# Substitutions in a minibinder against a viral capsid protein

The target is the capsid protein of Subterranean clover stunt virus.

Target sequence: MAQLRWGRKGVRSQRRKYSRPVAYKPPSSKVVSHVETVLNKKDVTGAEMKPFNDGSRYSMKKIMVSATLTMAPGELLNYLIVKSNSPIANWSSSFSNPSLMVKESVQDTVTILRRGKLESSGTAGKDVTKSFSRFVNLGLGISQTQHLYLIIYSSDAMKITLETRMYIDV

Starting binder sequence: GMREIMEMLKQMIENVDGVSPQQMLELLEKMEQALDLQQIRDVREFIRDYPEELREQLNDALDFVEDELQ

This is the structural model for those sequences.
């Protein structure tokens, strides 16, 4: 995938004589991320979902989030997808354990976009695979100065596989 | 597109309780074949009685499908 270098190669190198053409439409692209990690028992953690790690400009119009994990009977997971106008430095001071209520310290900067949970109803002694998928239309778009986070509470240690598909304009 | 939506949904649906595999296959077929706003409304009605967590996720996906039709 060459879309990660869009801003460096195309428009900027050629526009010195002209400002931005009024009719020019920047290219659109899709960035896919796969992460596998371990959640700790009775803990609140988060992951930022962003298309670039280098600060490149973008407008994210849509995001698809899919998670897969193995759960023993009686285990549960709560999750949020949030937009924040500021970086979140500490997950457990920002979201309650176990319900993921937004705490006062970040109430003015955080917007909940999606909330959900997974519960295992499986037979005792048998792990089952569970998953969730959420599809968020971000409207006018979320820029590189805003932060999308997936926030998770897990009742037990769990391995989670996370896939995000981010639809962006650059 | 639609293929990506369906792939993510298939993985999720295979690991959900409360809806039979045959019902899930019918749902996936209906979503793949939803080509206009009326067919999307029919799918929303079809899932009306599904468990809330599953219904919310399916409605997310239907919103994507609806947006792709515009």
């Amino acid at each position: 995938m060459a879309q990660l270098r869009w801003g460096r190669k195309g428009v900027r190198s050629q526009r010195r004589k002209y400002s931005r053409p009024v009719a020019y439409k920047p290219p659109s692209s899709k960035v896919v991320s796969h992460v596998e990690t371990v959640l700790n028992k009775k803990d609140v953690t988060g992951a930022e979902m962003k298309p670039f790690n280098d600060g490149s400009r973008y407008s994210m119009k849509k995001i698809m989030v899919s998670a897969t994990l193995t759960m023993a009977p009686g285990e549960l997971l709560n999750y949020l997808i949030v937009k924040s106008n500021s970086p979140i430095a500490n997950w457990s001071s920002s979201f309650s354990n176990p319900s993921l209520m937004v705490k006062e310290s970040v109430q003015d900067t955080v917007t909940i976009l999606r909330r959900g949970k997974l519960e295992s109803s499986g037979t005792a002694g048998k792990d089952v695979t569970k998953s969730f998928s959420r599809f968020v239309n971000l409207g006018l778009g979320i820029s590189q100065t805003q932060h999308l986070y997936l926030i998770i509470y897990s009742s037990d240690a769990m391995k989670i596989t996370l896939e995000t598909r981010m639809y962006i304009d650059v | 597109g639609m293929r990506e939506i369906m792939e993510m949904l298939k993985q999720m649906i295979e690991n959900v309780d409360g809806v039979s595999p045959q019902q899930m296959l019918e749902l996936l077929e209906k979503m793949e074949q939803a080509l206009d706003l009326q067919q999307i409304r029919d799918v929303r009605e079809f899932i009306r009685d599904y468990p809330e967590e599953l219904r919310e996720q399916l409605n997310d996906a239907l919103d994507f499908v609806e947006d792709e039709l515009q």

Every structure and every effect reported here is a computed prediction rather than a measurement.

## 1. L37->G

Binder L37, in helix 3, has no lasting contact with the target. Is L37->G a good or a bad idea for binding?

A good idea: predicted affinity rises, and this candidate becomes the baseline. G37 makes no lasting contact either, but the binder repositions. Its P21 now packs against target S66 and S131, and its M24 against target S133. Binder M8 leaves target M64 and R165, and binder D17 loses its salt bridge to target K130. The effect seems indirect, perhaps because glycine lets the helices settle differently.

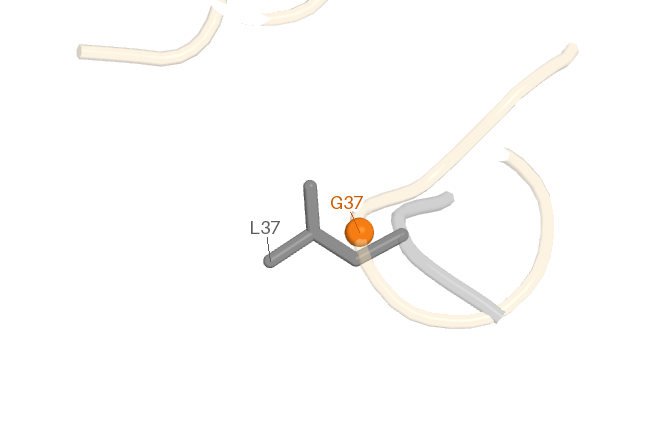
L37->G, with no target residue near enough to draw; close-ups show the old side chain in gray, the new one in orange and target residues in blue. In every panel, a dashed line is a polar contact in that particular model; some don't hold up in repeat predictions, and the text doesn't count them.

## 2. D17->I

Binder D17 lies in a loop and grazes target V128 and T129. With D17->I, would the complex be more or less stable?

It is predicted to be far less stable, so D17 stays. No reliable binding arrangement emerges, leaving no new contacts to examine. Possibly this loop needs a polar residue and accommodates a hydrophobic one poorly.

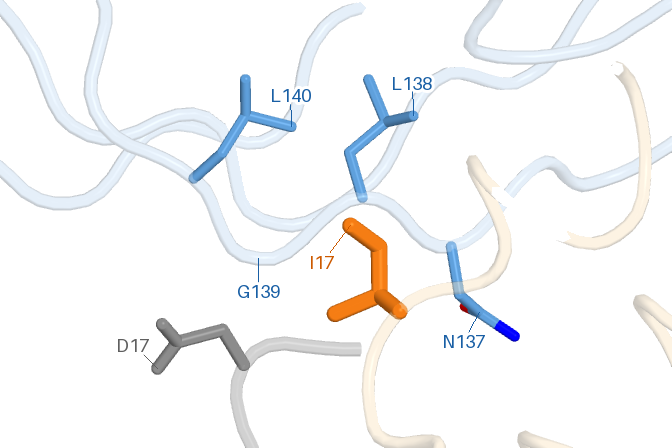
D17->I, shown with target N137, L138, G139 and L140.

## 3. L25->E + L28->I + G37->L

In binder helix 2, L25 rests against target M64 and R165, and L28 against target F135. Binder G37 has no regular partner on the target. Is L25->E + L28->I + G37->L predicted to bind more strongly?

No, it is predicted to bind much more weakly, and the baseline stands. None of the new residues holds a contact with the target. The binder moves, losing the packing its P21 and M24 gained in candidate 1, while its M8 returns to target M64 and R165. Restoring L37 may undo the earlier repositioning, and glutamate may replace a hydrophobic contact poorly, but the three effects cannot be separated.

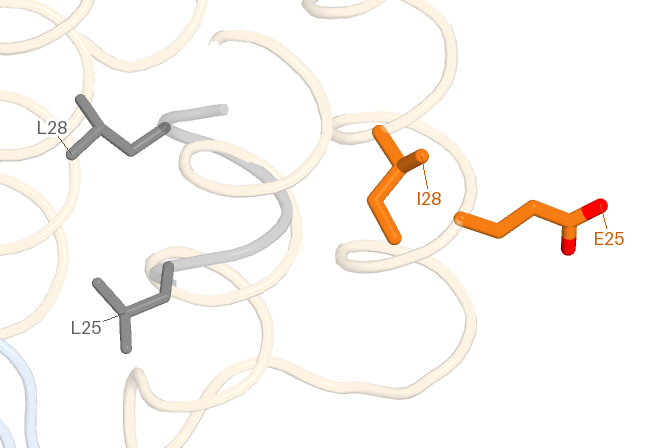
L25->E and L28->I, with no target residue near enough to draw.

## 4. E53->Q

Binder E53, in helix 4, packs against target K117. Could E53->Q cost the binder some of its grip?

Yes, the modelled grip loosens sharply, so E53 is kept. Q53 only brushes K117. The binder shifts, giving up packing by P21 and M24, while its M2 and M6 meet target W6 and its E4 pairs with target K30. Glutamine is about the size of glutamate, which suggests that the negative charge matters beside this lysine.

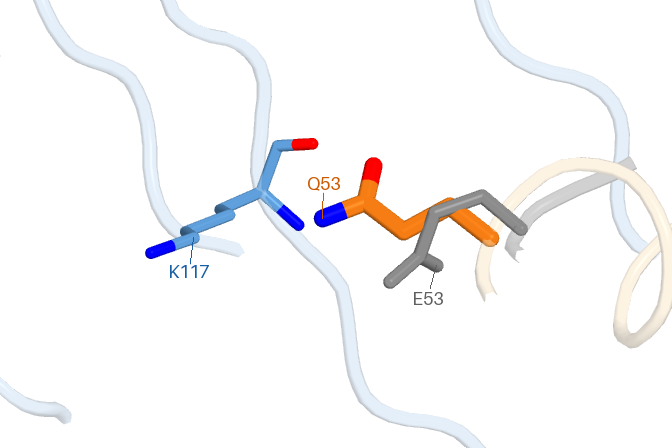
E53->Q, shown with target K117.

## 5. F64->W

Binder F64, in helix 4, lies against target K62, I63, F135, V136, N137 and Y167, with a backbone hydrogen bond to K62. Does F64->W leave binding unchanged?

No, predicted binding falls steeply, and F64 remains. W64 reaches target M64 but loses V136, N137 and the hydrogen bond. The binder is displaced, trading packing by P21 and M24 for salt bridges from its E4 to target K30 and R165. The larger indole ring probably cannot sit where the phenyl ring does.

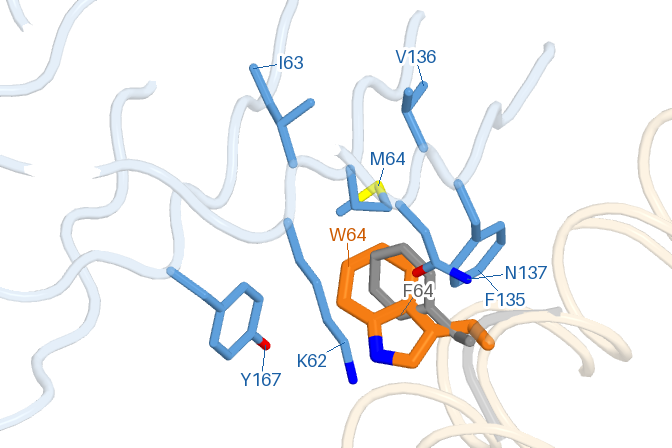
F64->W among target K62, I63, M64, F135, V136, N137 and Y167.

## 6. V16->A

Binder V16 is a loop residue without a persistent target contact. How does V16->A fare against the baseline?

It fares better in the prediction and joins L37->G in the baseline. A16 lightly touches target K130, and binder F64 loses its backbone hydrogen bond to target K62. These changes do not explain the gain, though a smaller side chain might ease the loop's fit.

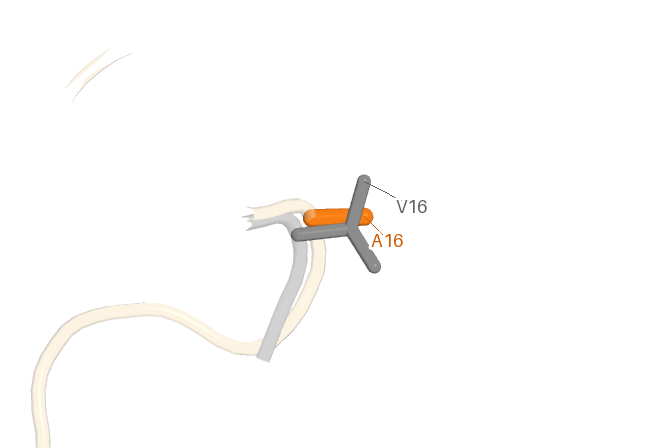
V16->A, with no target residue near enough to draw.

## 7. P21->S

Binder P21, in helix 2, sits against target S66 and S131. Good idea or bad idea: P21->S?

A bad idea: predicted binding drops a long way, so P21 stays. S21 holds no target contact. As the binder shifts, its M24 leaves target S133 and F135, its L25 leaves target M64, and its E4 pairs with target K30 and R165. Proline's ring likely offers both a compact packing surface and a rigid backbone, neither of which serine replaces.

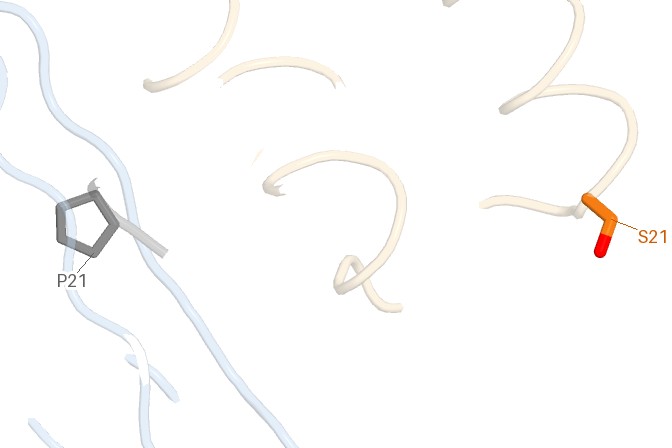
P21->S, with no target residue near enough to draw.

## 8. D60->F

Binder D60, in helix 4, forms salt bridges with target R114 and R134, packs against R114 and F135, and hydrogen bonds to the F135 backbone. If D60->F went in, would the complex be more or less stable?

Much less stable, by prediction, and the baseline keeps D60. The candidate has no trustworthy placement on the target. Phenylalanine can form neither the salt bridges nor a side-chain hydrogen bond, and having target F135 nearby apparently does not compensate.

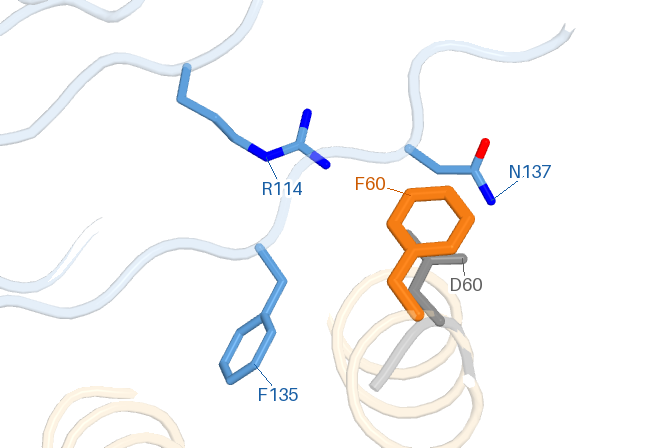
D60->F, shown with target R114, F135 and N137.

## 9. E14->K + G18->N + L28->A

Binder E14, in helix 1, and G18, in the following loop, have no lasting target contacts, while binder L28 leans on target F135. Is E14->K + G18->N + L28->A predicted to bind more strongly?

Yes, it is expected to bind more strongly, and all three substitutions enter the baseline. K14 has no regular target partner, N18 grazes target T129, and A28 still meets F135. Binder D17 gains a salt bridge and a backbone hydrogen bond to target K130, and binder F64 recovers its bond to target K62 while leaving I63. Binder M24 loses its packing against target F135, and binder D60 its hydrogen bond there. A better anchored loop may explain the gain, but no single substitution can take the credit.

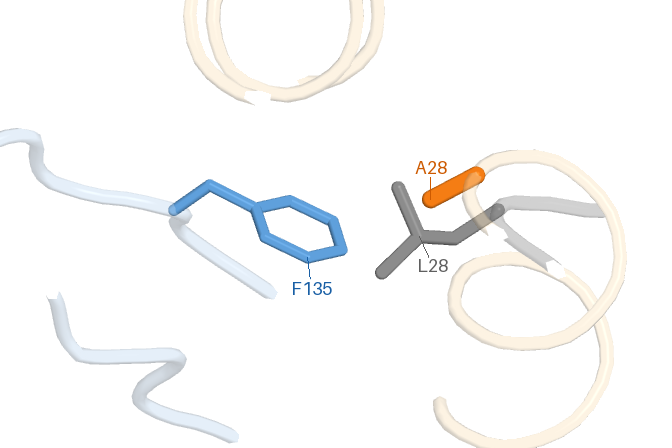
L28->A, shown with target F135.

## 10. D17->T

Binder D17 now holds target K130 through both a salt bridge and a backbone hydrogen bond. Could D17->T cost some grip?

Yes, the predicted grip loosens slightly, so D17 is retained. T17 keeps the backbone bond but lacks the salt bridge, while binder M24 picks up target F135 and binder E53 picks up target K117. The charge seems to help modestly. Threonine's polarity may explain why it costs less than isoleucine, although the two are tested on different baselines.

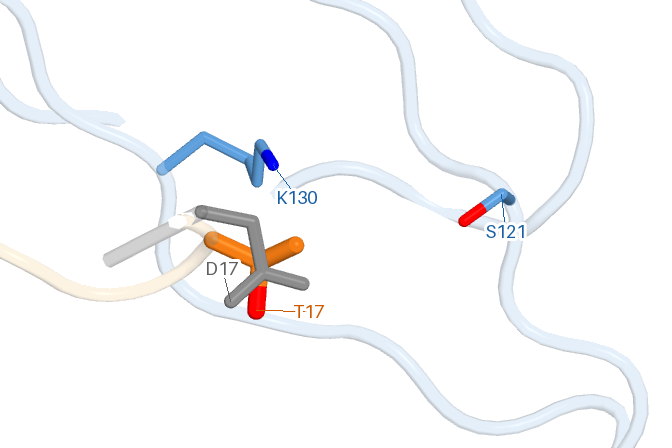
D17->T, shown with target S121 and K130.

## 11. L35->P + Q39->S + A61->L

Binder L35, in a loop, and Q39, in helix 3, do not consistently touch the target. Binder A61, in helix 4, rests on target F135. Does L35->P + Q39->S + A61->L leave binding unchanged?

No, computed binding goes down greatly, and the candidate is set aside. P35 and S39 make no lasting contact, and L61 meets target M64 instead of F135. The binder moves, breaking the bonds from its D17 to target K130 and parting its P21 from target S66. New contacts include a hydrogen bond from binder E53 to target Y79. Leucine may be too bulky over F135, but proline could also distort the loop, and no substitution is tested alone.

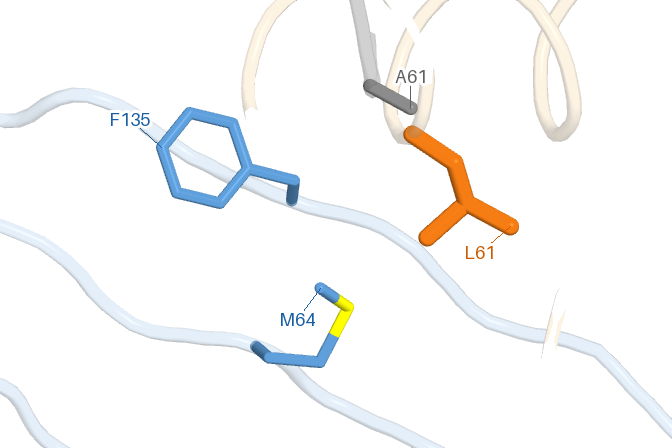
A61->L, shown with target M64 and F135.

## 12. E56->W

Binder E56, in helix 4, only skims target R115 and R134. How does E56->W fare compared with the baseline?

It is predicted to fare far worse, so E56 stays. No dependable arrangement is found, so new contacts offer no explanation. An acid near these arginines may help even without close pairing, or tryptophan may simply be too large.

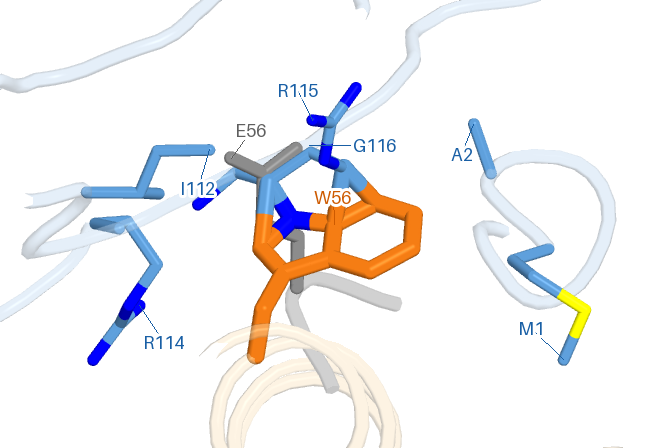
E56->W, with target residues including I112, R114, R115 and G116.

## 13. D67->E

Binder D67, in helix 4, packs against target K62 and N137 and forms a salt bridge with K62. Is D67->E a good or a bad idea?

Neither, really: predicted binding holds about steady, and the baseline keeps D67. E67 retains the packing and exchanges the salt bridge for a hydrogen bond to N137. Binder N18, M24 and E68 gain packing against target T129, F135 and K62, respectively. There appears to be room for either acid, with gains and losses roughly balanced.

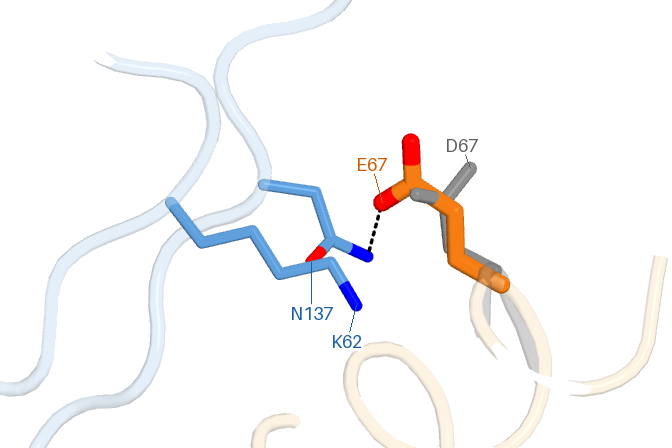
D67->E, shown with target K62 and N137.

## 14. D60->F

In the current baseline, binder D60 still packs against target R114 and F135 and pairs with R114 and R134, but lacks the hydrogen bond to F135. Would D60->F now make the complex more or less stable?

It is again predicted to be far less stable, with no credible placement, and D60 stays. Since the penalty appears with or without that hydrogen bond, the lost salt bridges or the added bulk are the likelier causes.

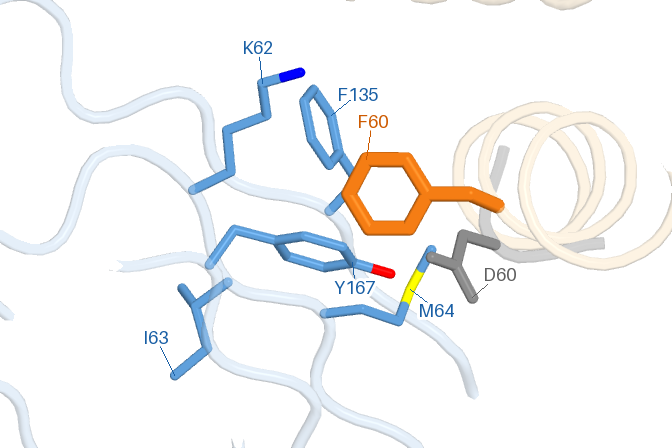
D60->F, shown with target K62, I63, M64, F135 and Y167.

## What this target wants from a binder

The best design is candidate 9, which carries E14->K + V16->A + G18->N + L28->A + L37->G. It is predicted to bind far better than the starting binder, and its interface is modelled with confidence.

Final binder sequence: GMREIMEMLKQMIKNADNVSPQQMLELAEKMEQALDGQQIRDVREFIRDYPEELREQLNDALDFVEDELQ

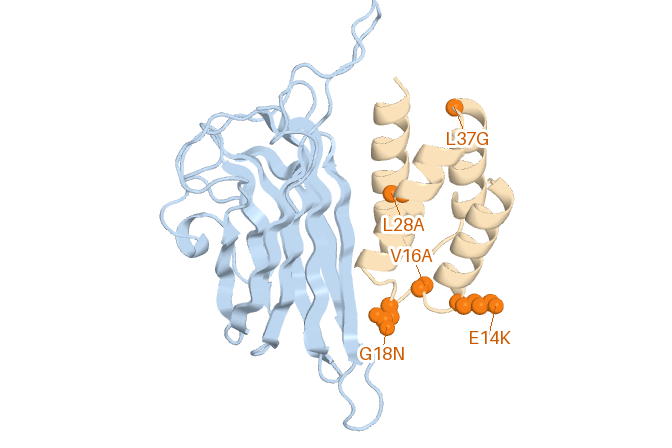
The final complex, with the target in pale blue, the binder in pale orange and side chains that differ from the start as orange spheres.

The predictions favor acids facing the basic residues on the target's strands. Binder D60 pairs with target R114 and R134, binder D67 and E68 with target K62, and binder D17 with target K130. Position 67 accepts either acid. Glutamate is also preferred over the alternatives tried at binder positions 53 and 56, though neither is a firm contact in the final complex. Binder Q57 and D63 add hydrogen bonds to target S133 and N137, respectively.

They also favor closely fitted nonpolar side chains. In binder helix 2, P21 covers target S66 and S131, M24 covers target S133, and L25 covers target M64 and R165. Small alanines at binder positions 28 and 61 meet target F135, while binder F64 fits against target K62, F135 and Y167.

The changes to avoid in the binder, on these predictions, are bulky aromatics at 56 or 60, tryptophan at 64, isoleucine at 17, serine at 21 and glutamine at 53. Positions with little or no target contact also deserve attention, since smaller residues at 16 and 37 each improve predicted binding.